# A nanobody against a Pantoea antitoxin

A phenylalanine sits on a strand of this Pantoea antitoxin, among isoleucines, a glutamine and a histidine, with loops and a helix completing the site. The binder is a nanobody (VHH). Every structure here is computed, and every verdict on binding rests on a prediction about the interface, not on a measurement.

Target: MRYPVDVIPSSCGFIIFCRDIPEAQGHGETSECALQNCRETLIAVLDDRFTAREAIPLPGEVDGHFIDVPLSIAAKVLLLNEVVEQGVSNSELAKRIGLPRQEITRILNLNHTTKIDTIQKAMSALGKTLMLRVC

Starting nanobody: QVQLQESGGGLEQPGGSLRLSCATSGVISSIDLMGWYRQAPGKQRELVATFISDGSTYYADFVEGRFTISRDNAKNTVYLQMNGLRPEDTAVYYCHARLKPAGESRLGSYWGQGTQVTVSS

Modelled complex:
């Protein structure tokens, strides 16, 4: 999952903007530092979307610079978006999977590690299947 | 902790002007970026303007030279001067601040509550 970014010179360094998630900006003395700061801001913005139960815009086409989102985070993003789209409560999802409600809260939180099979189980309870490809 | 309070929104005629203010308080010495975002009903939040700690500014393309972001360091206040207002500028405008990195900590972001700008059609 790659989010395209724009890298723009500033007076004393670089500013980076994420096209699909405009709250994600990064500034630094070098383009590498600015990119790392933008990456950290992007993850923090994703955390906020999980807390608010708001859908996360999926990335558009990459034609240059990008931020790569870790696969573990990308899988949870896809799950969050499906939960939000279907309007399924944590209680209802917990019932479908056979897990405590508190466990659903952890699955839908980027600061908790979740096994991929558990994420797939949650997606299956929503009538969807996660697919992996190697490029 | 950083706290942000917007003011200066309101109702205006097309072609009119408004000046938005964002006062900051708390631990402000570490702010790296300040900016303005807007969100109209049923639309995604979009960047309007950014003020970078090195004095540089950035504007979204839709601004088309009509808006100016500035900072008064003595008052810890960022302004958005909005000229040539259009009905399409109708939105809630949010102030945003982001802190400089501190070691391995994630970058902090702070948001104001928003101020309504309405441009009559």
């Amino acid at each position: 999952m790659r989010y395209p970014v724009d890298v723009i010179p500033s007076s004393c360094g670089f500013i980076i903007f994420c096209r699909d998630i405009p709250e994600a900006q990064g500034h630094g003395e070098t383009s590498e530092c600015a990119l790392q700061n933008c990456r950290e801001t992007l993850i923090a913005v994703l955390d906020d979307r999980f807390t608010a139960r708001e859908a996360i815009p999926l990335p558009g086409e990459v034609d240059g610079h990008f931020i790569d989102v870790p696969l573990s985070i990308a899988a949870k993003v896809l799950l969050l978006n499906e939960v939000v789209e279907q309007g399924v409560s944590n209680s209802e999802l917990a019932k479908r999977i056979g897990l405590p409600r508190q466990e659903i809260t952890r699955i839908l939180n980027l600061n908790h590690t979740t096994k991929i099979d558990t994420i797939q189980k949650a997606m299956s309870a929503l009538g969807k299947t996660l697919m992996l490809r190697v490029c | 902790q950083v706290q942000l309070q917007e003011s200066g929104g309101g109702l205006e005629q097309p072609g009119g002007s408004l000046r938005l203010s964002c006062a900051t308080s708390g631990v402000i010495s570490s702010i790296d970026l300040m900016g303005w975002y807007r969100q109209a009903p049923g639309k995604q939040r979009e960047l309007v303007a950014t003020f970078i700690s090195d004095g540089s500014t950035y504007y979204a393309d839709f601004v088309e030279g009509r808006f100016t972001i500035s900072r008064d360091n003595a008052k810890n206040t960022v302004y958005l001067q909005m000229n040539g207002l259009r009905p399409e500028d109708t939105a809630v405008y949010y102030c945003h601040a982001r802190l400089k990195p501190a070691g391995e900590s994630r970058l902090g972001s702070y948001w104001g509550q928003g101020t309504q700008v309405t441009v009559s059609s």

Numbering is sequential along each chain and follows no antibody scheme. Each step mutates the running best, and mutated positions always belong to the binder.

## CDR2 and CDR3 across the strands and helix

When S to A at position 56 and R to I at position 98 are applied, binding should weaken. A56 in CDR2 lacks the hydroxyl for hydrogen bonding to target S11. I98 in CDR3 still touches target T41 but loses the bond to the backbone of target Q25. Either loss could be responsible.

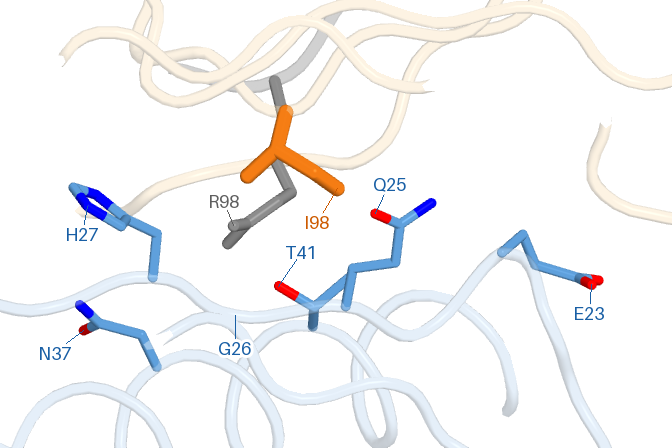
R to I at position 98 near target Q25 and T41, with the old side chain gray, the new one orange and target residues blue. The close-ups each come from a single predicted structure, whose polar contacts are dashed; the description keeps to bonds found in a majority of the models.

In the model, Y to P at position 58 with S to A at position 105 appears to compromise binding severely. Y58 lies against target I8 and F17, whereas proline reaches only I15, and binder D54 loses its backbone bonds to target S11 and C12. Position 105 has no lasting contact either way, so the proline is the likelier cause.

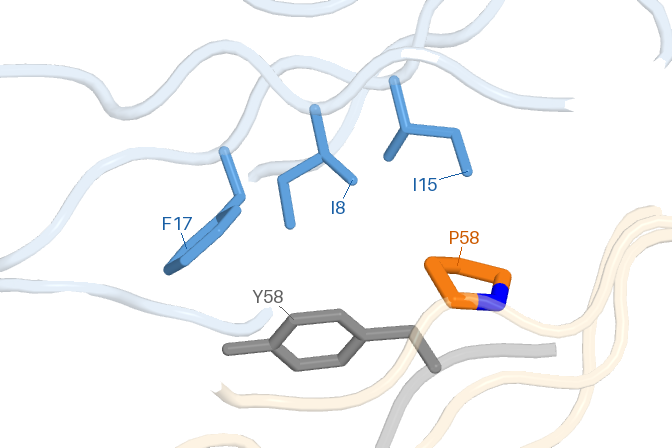
Y to P at position 58, with target I8, I15 and F17.

With I to F at position 52 and D to R at position 54, predicted affinity falls. F52 retains target I15 and H27, but R54 merely rests on target C12, giving up the aspartate's hydrogen bonds to the S10–C12 loop. The binder shifts, perhaps to accommodate the bulkier pair.

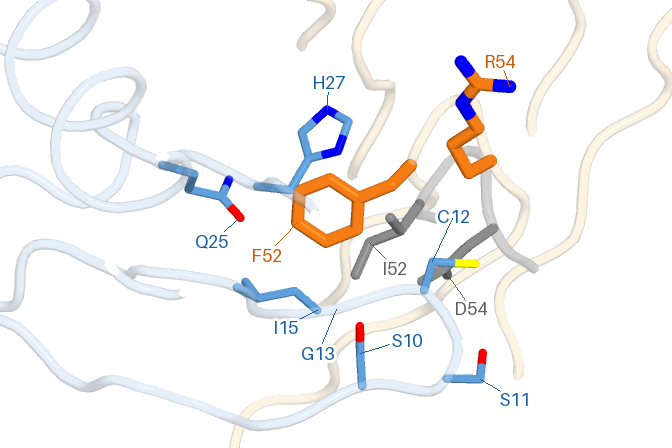
D to R at position 54 and I to F at position 52, with target S10, S11, C12, I15 and H27.

With D to Q at position 32 and R to Y at position 106, computed binding comes out far weaker than for the running best. The mutations replace a CDR1 hydrogen-bond partner of target H27 and remove a salt bridge to target D47. No reliable binding mode emerges to apportion the blame.

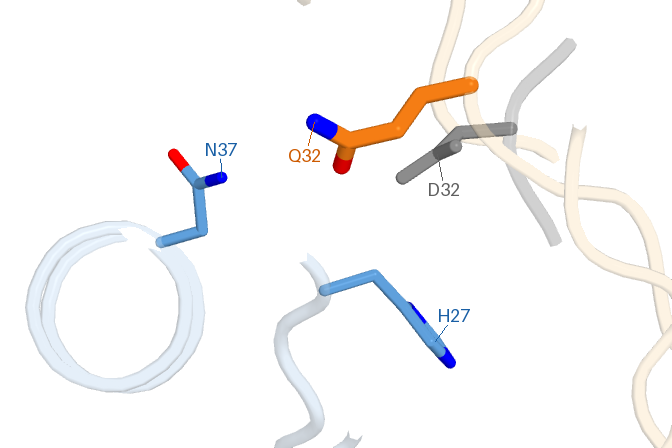
D to Q at position 32, with target H27 and N37.

Next, S to A at position 105 with L to F at position 107 gives a predicted regression. L107 touches target N37, while the larger phenylalanine finds no stable partner. That may explain the decline, since position 105 again makes no lasting contact.

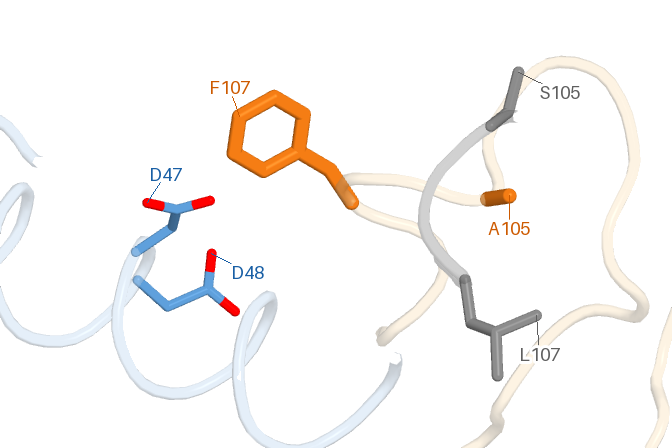
L to F at position 107 and S to A at position 105, with target D47 and D48 and the old binder overlaid on the new pose.

When S to T at position 56 and R to K at position 98 are applied, binding should weaken. Threonine preserves the hydroxyl and the bonds to target S11. Lysine stays on target T41 but drops the Q25 backbone bond, although these conservative changes cannot be judged separately.

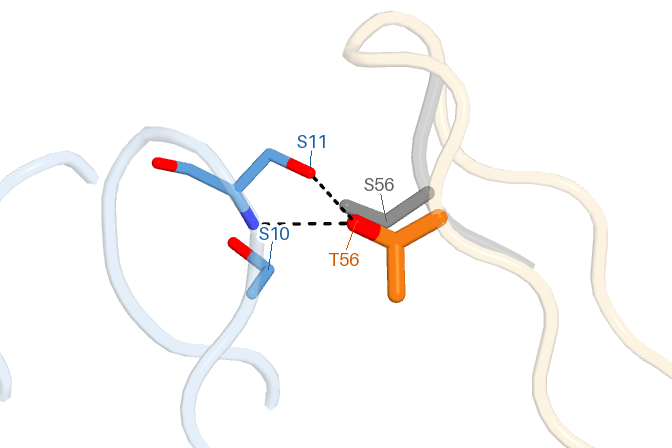
S to T at position 56, with target S10 and S11.

Y to L at position 58 with R to P at position 106 appears to reduce modelled binding. Leucine still covers target I8 and F17, but proline cannot form the D47 salt bridge, and binder T50 loses its bond to target Q25. Keeping the hydrophobic contact is apparently not enough here.

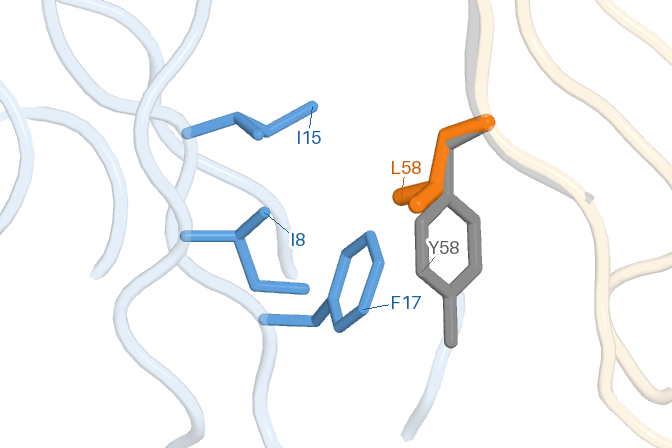
Y to L at position 58, with target I8, I15 and F17.

## The serine loop

With D to K at position 54 and S to G at position 56, predicted affinity falls steeply and the binder cannot be placed with confidence. Both original side chains hydrogen-bond to the target's S10–C12 loop. Reversing one charge and removing the other side chain plausibly undoes that attachment.

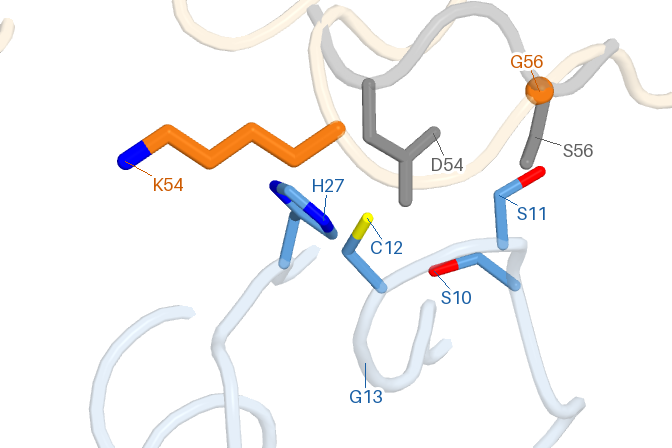
D to K at position 54 and S to G at position 56, overlaid on the earlier pose, with target S10, S11 and C12.

With T to Y at position 50 and D to M at position 54, computed binding comes out far weaker, again without a dependable pose. Methionine is a poor substitute for aspartate's hydrogen bonding, and tyrosine may be too large where T50 meets target Q25. The starting design remains the running best.

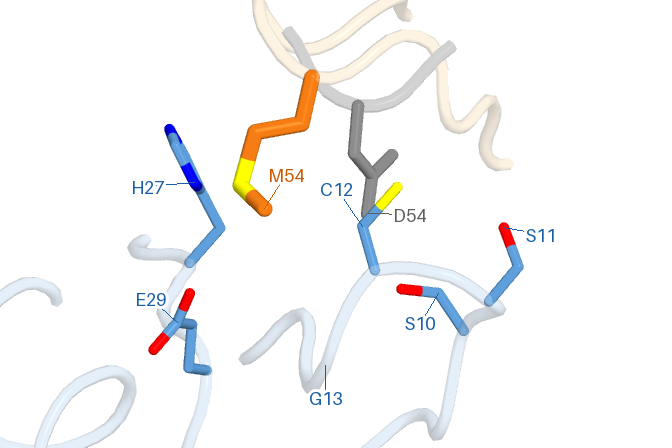
D to M at position 54, with target S10, S11, C12 and H27.

## Around the target's histidine and phenylalanine

D to N at position 32, alone, gives a predicted improvement and is carried forward. Aspartate bonds to the side chain of target H27, whereas asparagine bonds to its backbone. Binder L47 and T50 gain packing against target Q25, while L33 and L107 lose contacts. A neutral amide, able to donate as well as accept hydrogen bonds, may suit this strand better.

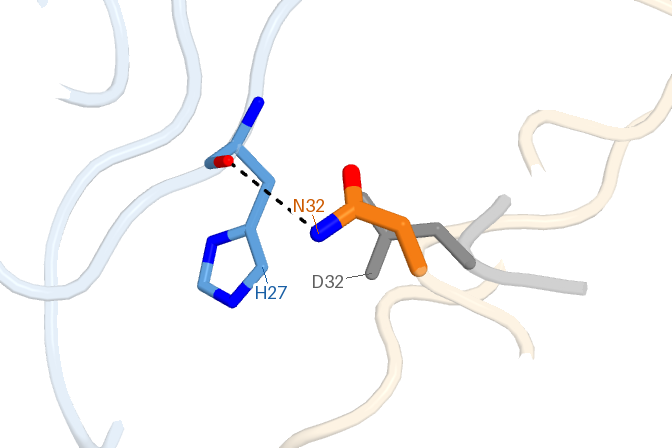
D to N at position 32, with target H27.

When K to R at position 100 is applied, binding should persist about unchanged. Neither side chain engages the target consistently, and the charge is conserved. The mutation is not kept.

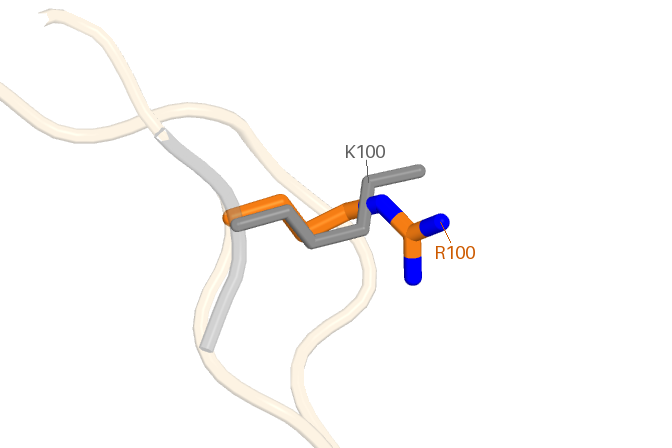
K to R at position 100, with no target residue close enough to draw.

In the model, I to L at position 52 with Y to H at position 58 appears to compromise binding severely. Both positions face the target's strands, with I52 on I15 and H27, and Y58 on I8 and F17. No trustworthy pose results, so the contacts cannot say why.

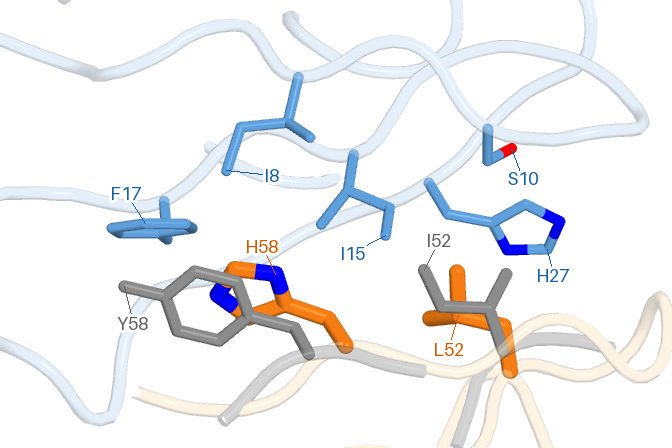
Y to H at position 58 and I to L at position 52, with target I8, I15, F17 and H27.

With R to V at position 98 and K to R at position 100, predicted affinity holds steady, and neither is kept. R98, by now hydrogen-bonded to target T41, gives way to a valine that packs against T41 and Q25. Binder L33 gains contacts while T50 loses its Q25 bond. Position 98 thus seems not to need a charge.

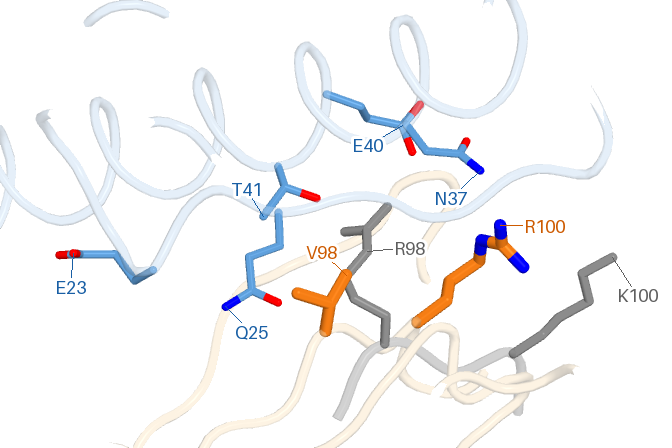
R to V at position 98 and K to R at position 100, with target Q25 and T41.

With Y to K at position 58 alone, computed binding comes out far weaker than for the running best, and no convincing pose is found. A flexible, charged chain is probably a poor cover for the nonpolar target I8 and F17.

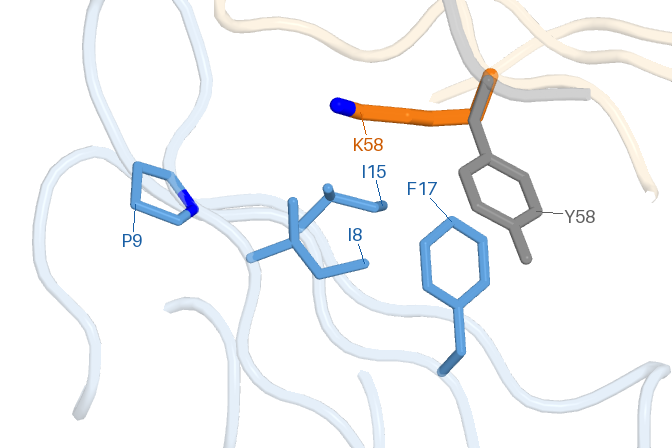
Y to K at position 58, overlaid on the earlier pose, with target I8, I15 and F17.

L to A at position 33 gives a large predicted regression. The leucine only grazes target I15, Q25 and H27, yet shortening it costs binder N32 its H27 backbone bond and framework Y37 its bond to Q25. In this design, L33 may help position its neighbours.

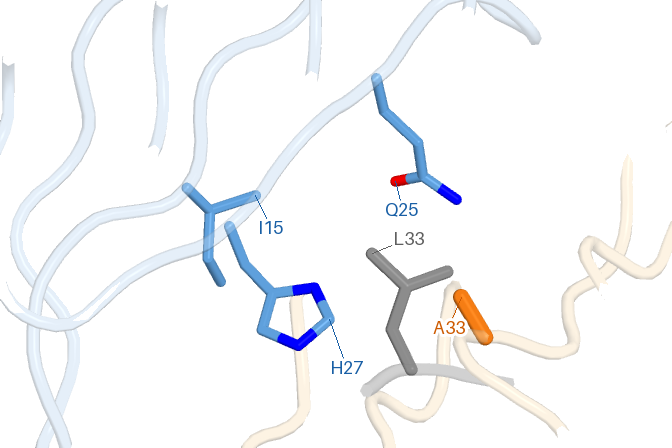
L to A at position 33, with target I15, Q25 and H27.

When I to V at position 52 and R to L at position 98 are applied, binding should strengthen, and both are carried forward. The smaller valine keeps target I15 and H27, and leucine rests on target T41 without arginine's hydrogen bond. The binder shifts, bringing L33 onto target Q25 and H96 onto target E23. The gain may come from this reseating, and belongs to the pair.

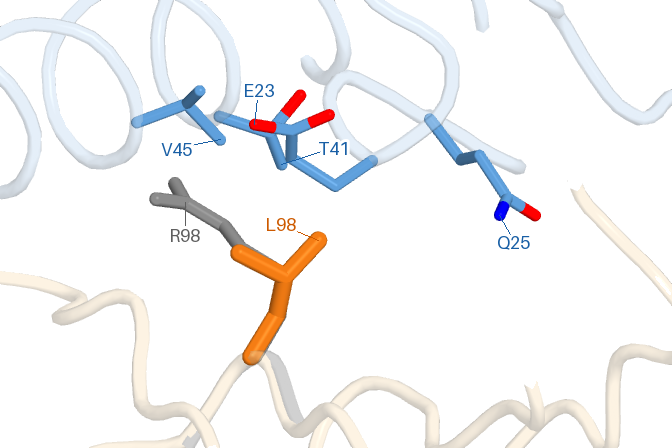
R to L at position 98, with target E23, Q25, T41 and V45 and the old binder overlaid on the new pose.

L to A at position 33 with Y to H at position 58 appears to boost predicted binding, and both are kept. Alanine scarcely reaches target Q25, but histidine covers target I8 and F17, where the tyrosine now touches only F17. Binder T50 gains F17, while S53 and D54 engage target H27 as N32 releases it. Both mutations feature in earlier steep declines, so their value probably depends on each other or on V52 and L98.

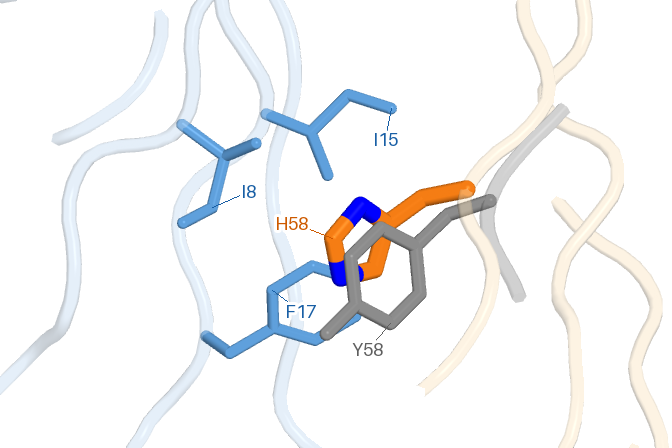
Y to H at position 58, with target I8, I15 and F17.

## The whole interface

The best design carries N32, A33, V52, H58 and L98. It is predicted to bind far better than the start, with a confidently modelled interface.

Final nanobody: QVQLQESGGGLEQPGGSLRLSCATSGVISSINAMGWYRQAPGKQRELVATFVSDGSTHYADFVEGRFTISRDNAKNTVYLQMNGLRPEDTAVYYCHALLKPAGESRLGSYWGQGTQVTVSS

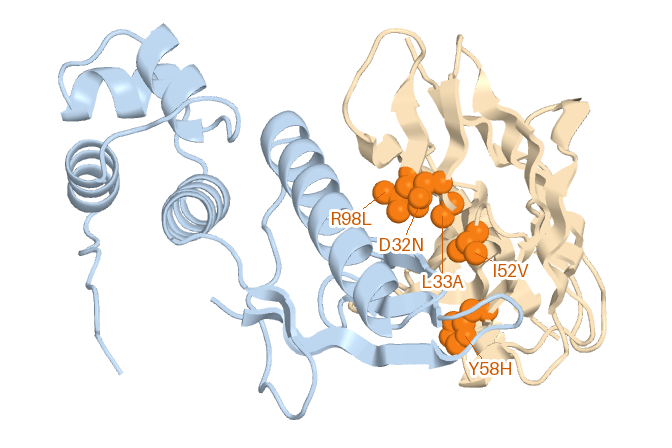
The final complex, with the target pale blue, the binder pale orange and side chains that differ from the start as orange spheres.

The predictions favor a binder that covers the target's strands with CDR2. This means a ring at position 58 over target I8 and F17, a compact branched residue at 52 against I15 and H27, and a threonine at 50 bonding to Q25. Short polar side chains at binder positions 53, 54 and 56 suit target H27 and the S10–C12 loop.

The framework contributes too, with L47 on target F17, and Y37 and W111 at the target's P22–E23 loop. In CDR3, leucines at 98 and 107 meet target T41, and R106 ends up bonded to target N111. In CDR1, asparagine is favored over aspartate at 32, at least in the starting design.

The predictions argue against lysine at 58 and, less directly because they come in pairs, against proline there, long side chains at 54, bulk at 50, and losing the hydroxyl at 56 or the arginine at 106. Alanine at 33 and histidine at 58 are favored only together, alongside V52 and L98, and should not be assumed to transfer singly.